# A nanobody against a Cryobacterium oxidoreductase, residue by residue

The target is a nitroreductase family deazaflavin-dependent oxidoreductase from Cryobacterium.

Target sequence: MSFDDRHRQMYSGGRPGRAALRSNRFMGRLAASGLLGWWLIRLDTVNPKSGTPLRLPLVTARVDRRRYVVSMLGQGARWVRNVRAADGRVSIRAGMSRAVQLTEVDVGRRPAIIKNYLQRAPGARPHIPVDKDAPVAEFAAIAADYPVFEIGRVR

Starting nanobody, numbered sequentially along the chain: QLQLVESGGGLVQAGGSMRLSCAASGTGDIARMGWHRQAPGKQRELVARIGIGSTDYDDSVKGRFTISRDNTKNTVYLQMNSLKVEDTAVYYCAATVSRGPVLKLSVEYWGQGTQVTVSS

Predicted starting complex, target first:
Amino acid sequence: MSFDDRHRQMYSGGRPGRAALRSNRFMGRLAASGLLGWWLIRLDTVNPKSGTPLRLPLVTARVDRRRYVVSMLGQGARWVRNVRAADGRVSIRAGMSRAVQLTEVDVGRRPAIIKNYLQRAPGARPHIPVDKDAPVAEFAAIAADYPVFEIGRVR
Amino acid sequence: QLQLVESGGGLVQAGGSMRLSCAASGTGDIARMGWHRQAPGKQRELVARIGIGSTDYDDSVKGRFTISRDNTKNTVYLQMNSLKVEDTAVYYCAATVSRGPVLKLSVEYWGQGTQVTVSS
């Protein structure tokens, strides 16, 4: 049974299940608590037009002692738009809140980061169309579609 | 929540063409959009799906149908060419909304459906 078939069976008239909604809020609180270190963080952004906050849990990738966030929903994700509009100046919470600089990663560097991300983020695997165990080179074909940001200090 | 509104269905002669549109409005980050169809007495089946960096077609429509998406409008289109009587069905738009990177659960939303009838 494919992932899509299982998800269709869970569908009930356009209303999301209550377990799914509670899991999302729970994951955000868990990320903010800092109990999972930097594996799961809460990213805090603002909509550039309305000022409305958008807070979401993100699994981080770690490659060569640097940390990254990956948009599993691609270029159209709302948090990506918010980050770009803020020139990468956002805050994260993993216990303490801190201001960070997110720097968008060149497409050529993304394949290794996206592969690492898929090892750490089971929820992203169905949404990125390359197997987590595929050779890094296979990720090059889709790398442009999935923004990646390096997490750095604010100067 | 997400609402999906289909348009473009109707009656067409075999060999003709038709374009379906589906506009998504509401909240949620859409991972994939697609079209399913249900002919009388049959189960609903996937016709075409477009995700981030991928497209997927049922074998019966490859080369005749083209799915596309306008991410700025959250709208998916199905261009149907060389239509056959066998393509007669109710066509449903579907969208998958992601819940996040930790859990594999997603929510799928459906439109009300639009009738496509292909006459010989």
């Amino acid at each position: 049974m494919s992932f899509d078939d299982r998800h269709r069976q869970m569908y009930s008239g356009g209303r999301p299940g209550r377990a799914a909604l509670r899991s999302n809020r729970f994951m955000g609180r868990l990320a903010a608590s800092g109990l999972l270190g930097w594996w799961l963080i809460r990213l805090d952004t603002v909509n550039p037009k309305s000022g409305t906050p958008l807070r979401l849990p993100l699994v981080t990738a770690r490659v060569d002692r640097r940390r990254y966030v990956v948009s599993m929903l691609g270029q159209g994700a709302r948090w990506v738009r918010n980050v770009r509009a803020a020139d990468g100046r956002v805050s994260i919470r993993a216990g303490m809140s801190r201001a960070v600089q997110l720097t968008e990663v060149d497409v050529g560097r993304r394949p290794a980061i996206i592969k690492n991300y898929l090892q750490r983020a089971p929820g992203a695997r169905p949404h990125i169309p390359v197997d987590k165990d595929a050779p890094v080179a296979e990720f090059a074909a889709i790398a442009a579609d999935y923004p990646v940001f390096e997490i750095g200090r604010v100067r | 929540q997400l609402q999906l509104v289909e348009s473009g269905g109707g009656l067409v002669q075999a060999g003709g063409s038709m374009r379906l549109s589906c506009a998504a409005s509401g909240t949620g980050d859409i991972a994939r959009m697609g079209w399913h169809r249900q002919a009388p007495g049959k189960q609903r089946e996937l016709v075409a799906r477009i995700g981030i960096g991928s497209t997927d077609y049922d074998d019966s429509v490859k080369g005749r149908f083209t799915i596309s998406r306008d991410n700025t409008k959250n709208t998916v289109y199905l261009q149907m060419n060389s239509l056959k009587v066998e393509d007669t069905a109710v066509y449903y738009c579907a969208a998958t909304v992601s819940r996040g990177p930790v859990l594999k659960l997603s929510v799928e939303y459906w439109g009300q459906g639009t009738q496509v009838t292909v006459s010989s």

Every structure and binding verdict here is a computed prediction, not a measurement.

## CDR3 and its neighboring loops

Round 1 makes two substitutions in the starting nanobody, our initial template. G28 in CDR1 has no steady target contact, while G100 in CDR3 grazes target M72 and G123. Is there any binding penalty from G28E with G100P?

Prediction: Yes, a penalty, so the template stays.

The variant has no reliable placement on the target. Glycine allows backbone shapes that other residues resist, so either loop may be strained.

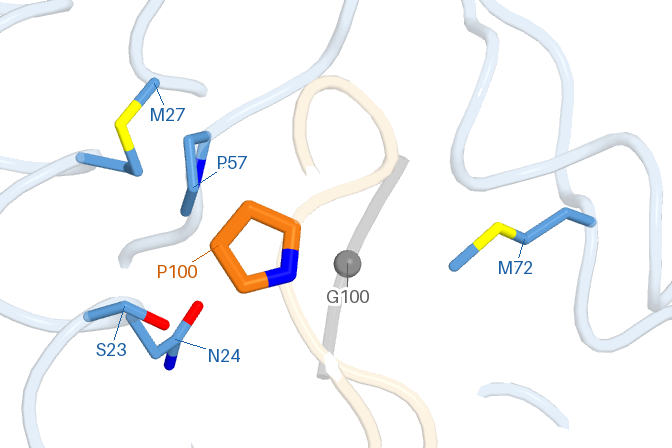
G100P near target M27 and M72, with the old residue gray, the new one orange and the target's residues blue. Throughout, dashed lines are the polar contacts of just the one model drawn; the description keeps to bonds found in a majority of the models.

Round 2 turns to R32 in CDR1, which hydrogen-bonds to the backbone of target P126. Would R32Y make the binder better?

Prediction: Probably not; it looks worse than the template.

How the variant sits is uncertain. Tyrosine is neutral and stiffer than arginine, and may be unable to reproduce that bond.

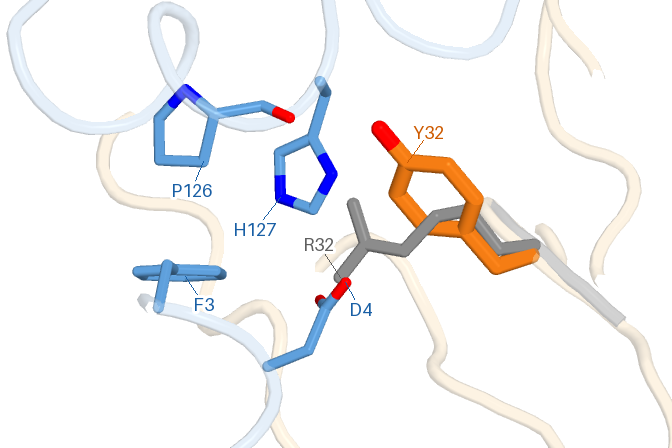
R32Y laid onto the template's pose, near target P126 and H127.

In round 3, the site is V107 in CDR3, which rests against target P16. Where does V107W belong: stronger binder, weaker binder, or no change?

Prediction: Weaker binder, and valine stays.

No convincing arrangement emerges. Tryptophan can stack well on proline, but it may be too large for this spot.

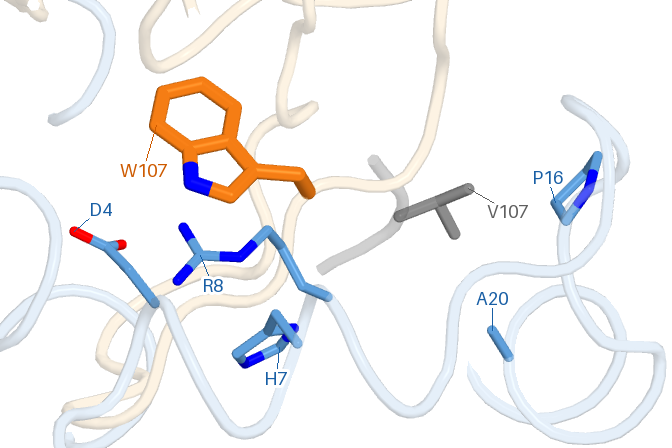
V107W overlaid on the template's pose, near target P16 and A20.

Round 4 pairs R49K in CDR2 with G100Y. R49 has no lasting target contact, and G100 lightly brushes target M72 and G123. Is the pair a help, a hindrance, or neither for binding?

Prediction: A hindrance, so neither is kept.

The modeled complex is too uncertain to read. A bulky ring at position 100 could crowd the interface, though R49K may share the blame.

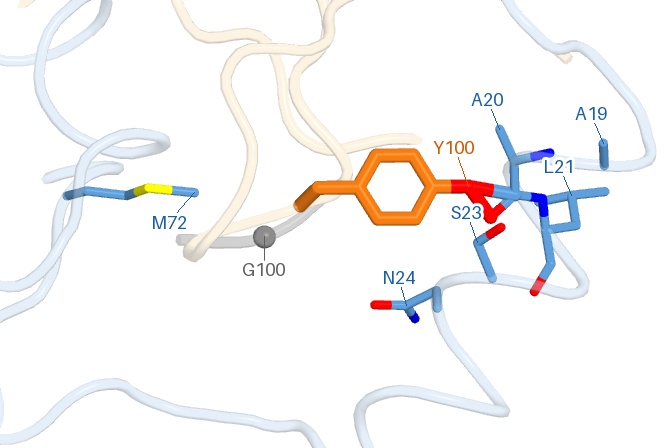
G100Y with target S23, N24 and M72.

Round 5 concerns S106 in CDR3, which only skims target H7 and H127. Does S106L improve the predicted affinity?

Prediction: No, the expected affinity drops.

Leucine's contacts cannot be assigned with confidence. A small polar side chain may suit this edge of the interface better than a larger, greasy one.

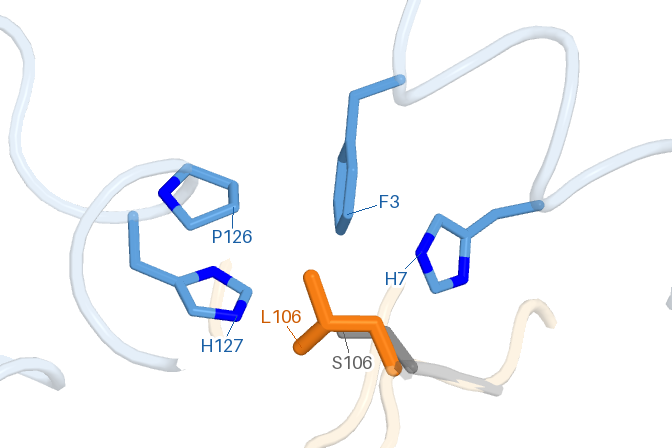
S106L placed on the template's pose, near target H7 and H127.

Round 6 alters two CDR3 residues: S98 lies against target L73, and E108 against target R8. Do S98T and E108K carry any binding penalty?

Prediction: Yes, they do, and both are dropped.

The variant finds no dependable position. Lysine could be repelled by target R8, or threonine's extra methyl could crowd target L73; the two effects cannot be separated.

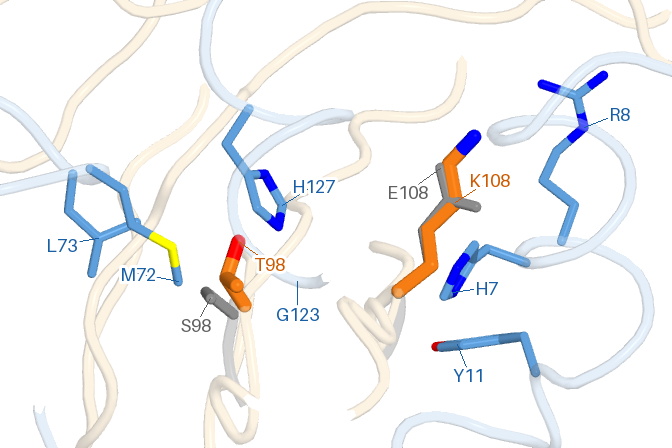
E108K and S98T laid onto the template's pose, with target R8, L73 and H127.

Round 7 puts a charge at L105, a CDR3 residue that leans on target H7. Would L105D make a better binder?

Prediction: Probably not; it looks worse, leaving the starting design as the template.

There is no trustworthy view of the new contacts. Aspartate offers less nonpolar surface and is costly to shield from water, which may explain the loss.

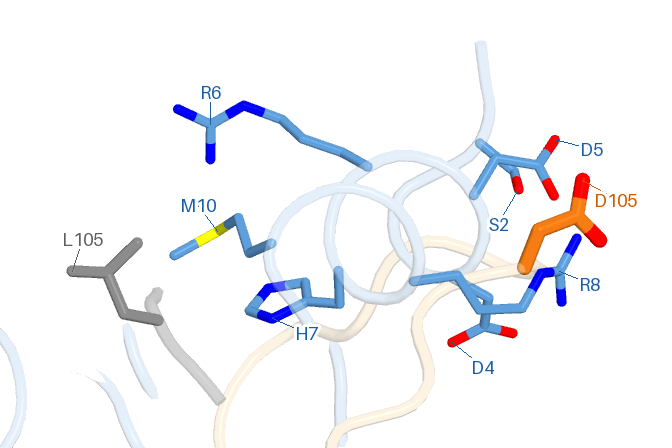
L105D superimposed on the template's pose, near target R6, H7 and R8.

## CDR2 and the flank of CDR3

Round 8 combines I52P in CDR2 with S106T in CDR3. I52 sits against target L73, G74 and Y146, while S106 grazes target H7 and H127. Which bin fits: stronger binder, weaker binder, or no change?

Prediction: A much stronger binder. Both substitutions enter the template.

P52 keeps the same partners and adds a backbone hydrogen bond to target Y146, while T106 just brushes target H127. The nanobody shifts, bringing its framework N71 against target G76. Proline may hold CDR2 in a favorable shape, but neither substitution is tested alone, so the credit belongs to the pair.

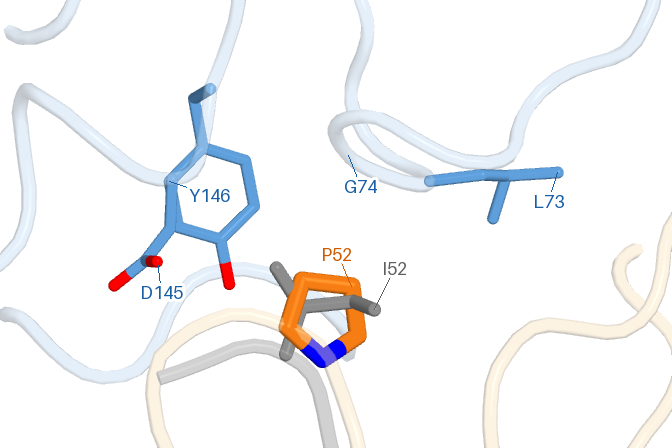
I52P beside target L73, G74 and Y146.

Round 9 looks at S54 in CDR2, which makes glancing contact with target P129. What is the verdict on S54Y for binding: help, hindrance, or neither?

Prediction: A major hindrance relative to the new template.

The nanobody's placement becomes doubtful. The large ring may not fit where serine does, although so faint an original contact says little about why the loss is this big.

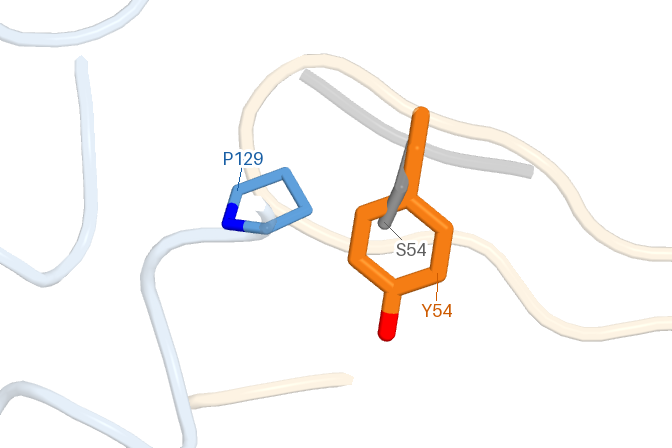
S54Y laid onto the template's pose, beside target P129.

Round 10 returns to E108 in CDR3, which in the current template only skims target H7 and M10. Can we expect E108V to improve affinity?

Prediction: No, the modeled affinity drops sharply.

No clear binding arrangement remains. Valine removes a charge and branches close to the backbone, either of which could disturb the base of the loop.

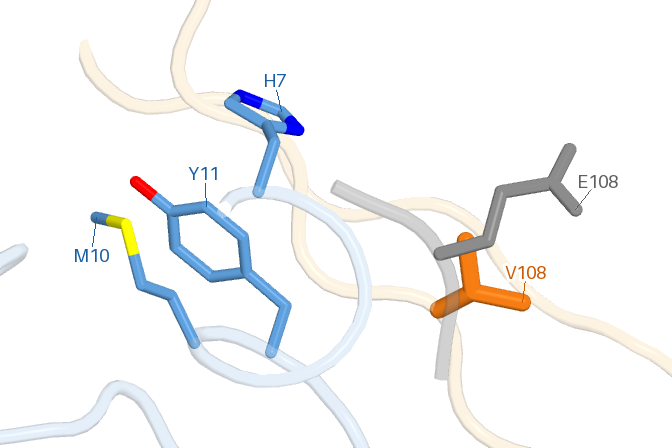
E108V with target H7, M10 and Y11.

Round 11 replaces the same glutamate, with its light touch on target H7 and M10, by an aromatic residue. Any binding penalty from E108F?

Prediction: Yes, a heavy one. Glutamate stays.

Again the complex is unresolved. Valine, phenylalanine and the earlier lysine (paired with S98T) differ in shape but all remove a negative charge. That charge may matter in a way the direct contacts do not show.

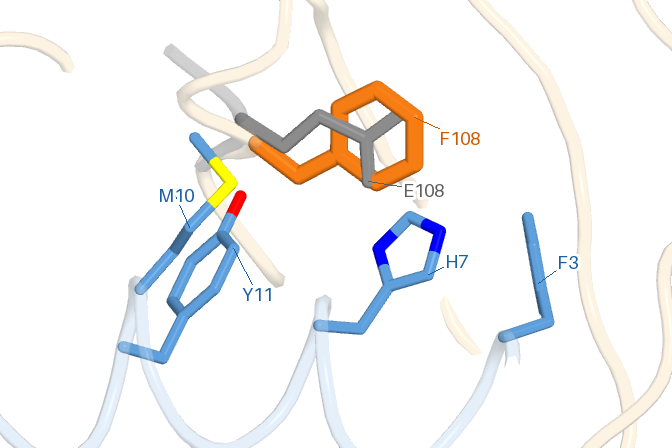
E108F overlaid on the template's pose, near target H7, M10 and Y11.

## The middle of CDR3

Round 12 moves to binder L103, which hardly reaches target S23 and G123. Would L103F make the binder better?

Prediction: Probably, yes. F103 joins the template.

The ring settles against target M27, and binder R32 gains a hydrogen bond to target H127. Methionine's flexible, sulfur-containing side chain is a good partner for aromatic rings, so phenylalanine plausibly uses a surface that leucine leaves uncovered.

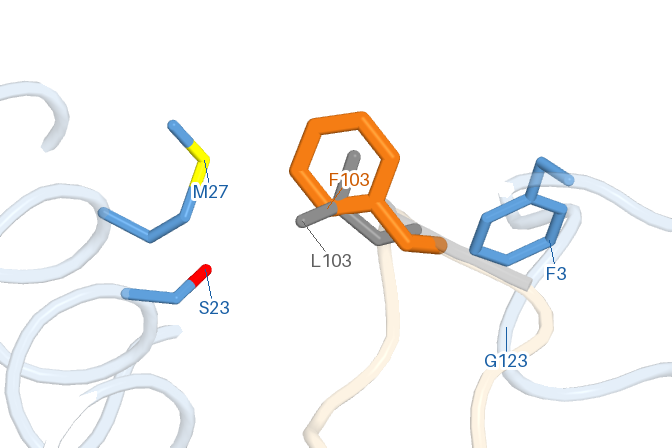
L103F among target S23, M27 and G123.

Round 13 swaps binder L105, now just grazing target R6, for its isomer. Does L105I count as a stronger binder, a weaker binder, or no change?

Prediction: A much weaker binder, so leucine is retained.

The variant cannot be placed reliably, and the slight original contact does not explain why. Since aspartate also fares worse here, leucine's particular shape may support the loop.

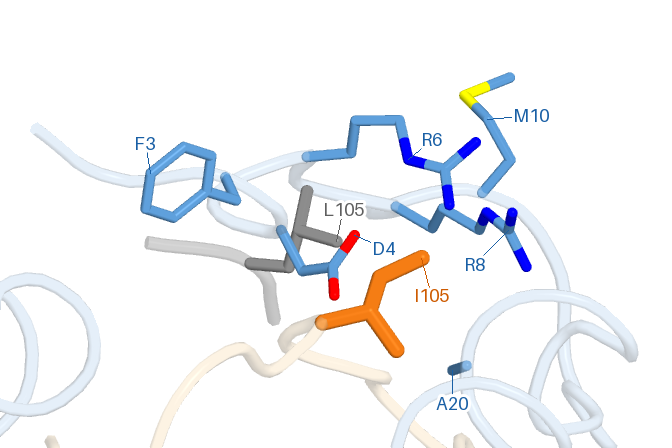
L105I near target D4, R6 and M10.

Round 14 takes up binder K104, which lies along target F3, P122 and P126. Is K104P a help to binding, a hindrance, or neither?

Prediction: A help, and it is carried into the template.

The nanobody shifts position, with P104 still against target P122 and P126 but no longer against F3. Proline may stiffen CDR3 in a useful shape while offering a compact, uncharged surface to the target's prolines.

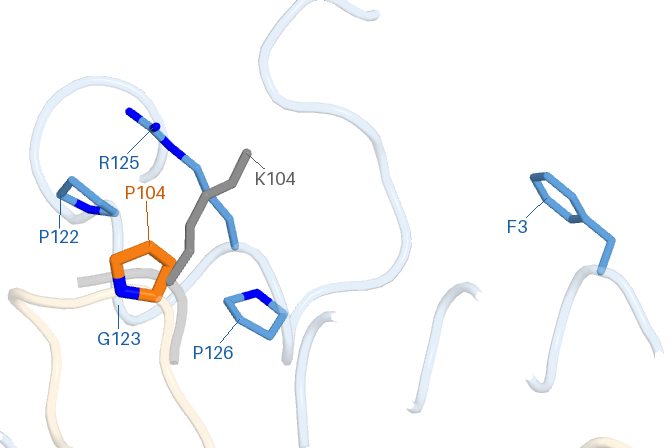
K104P with target F3, P122, R125 and P126.

Round 15 changes binder G100 alone. In this template it brushes target N24, M72 and G123. Does G100D improve the computed affinity?

Prediction: No, the predicted affinity falls steeply, and glycine stays.

D100 hydrogen-bonds to target S23, binder S98 to target H127, and the backbone of binder R99 to target N24. However, R99 also comes close to the like-charged target R78, and binder A31, P101 and V102 lose their packing against target H127, M72 and L40, respectively. Making room for a side chain seems to cost more than the new hydrogen bonds repay.

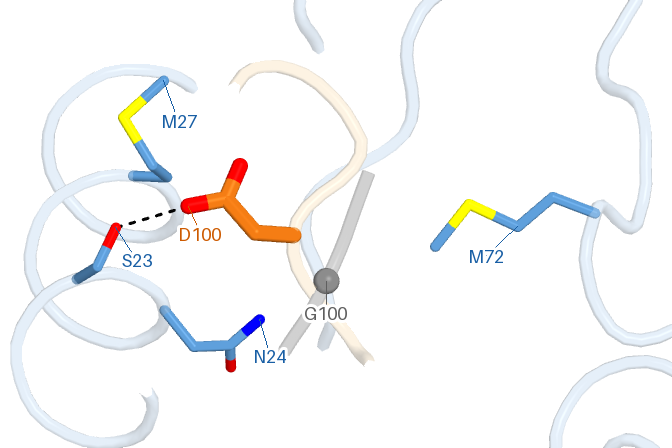
G100D beside target S23, N24, M27 and M72.

Round 16 combines G100L with P104A. Binder G100 lightly touches target N24, M72 and G123, while P104 rests on target P122 and P126. Is there a binding penalty?

Prediction: Yes, a large one, and the template stands.

No credible placement is found. Leucine may crowd position 100 and alanine may loosen the loop, but their separate contributions are unknown.

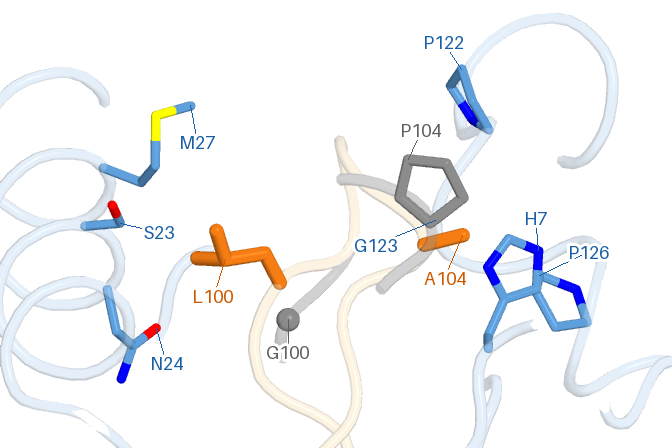
P104A and G100L near target N24, P122, G123 and P126.

## The interface as a whole

The best design is the template from round 14, which carries I52P, L103F, K104P and S106T and is predicted to bind far better than the start.

Its sequence: QLQLVESGGGLVQAGGSMRLSCAASGTGDIARMGWHRQAPGKQRELVARIGPGSTDYDDSVKGRFTISRDNTKNTVYLQMNSLKVEDTAVYYCAATVSRGPVFPLTVEYWGQGTQVTVSS

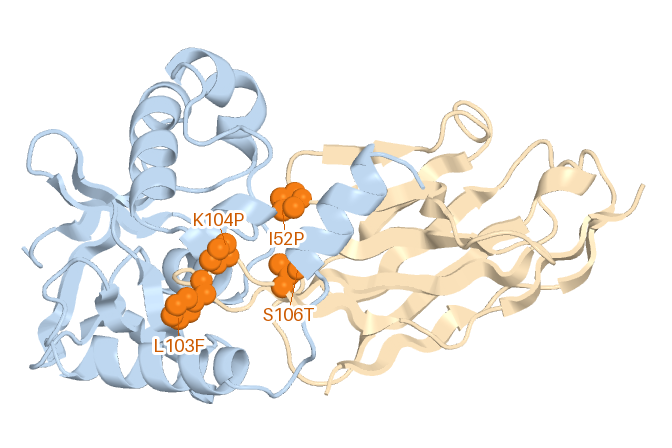
The final complex, with the target pale blue, the binder pale orange and the side chains that differ from the start as orange spheres.

The predictions favor a largely nonpolar center in CDR3. Binder P101 lies against target P57, L58, V59 and M72, V102 meets target M27, W39 and L40, and both form backbone hydrogen bonds with target G123. Neither is varied, so their importance is inferred from contacts. Single substitutions support an aromatic ring at 103, against target M27, and proline at 104, against target P122 and P126.

Around that center, the models favor arginine at 32, hydrogen-bonding to target H127 and the backbone of P126. They also favor proline at 52, against target L73, G74 and Y146, together with threonine at 106.

The predictions argue against bulky replacements at binder positions 54, 106 and 107, and against giving up L105 or the acidic E108. They also favor keeping glycine at 100, since every variant with a side chain there ranks lower. Against this target, a position that makes little contact is not necessarily free to change.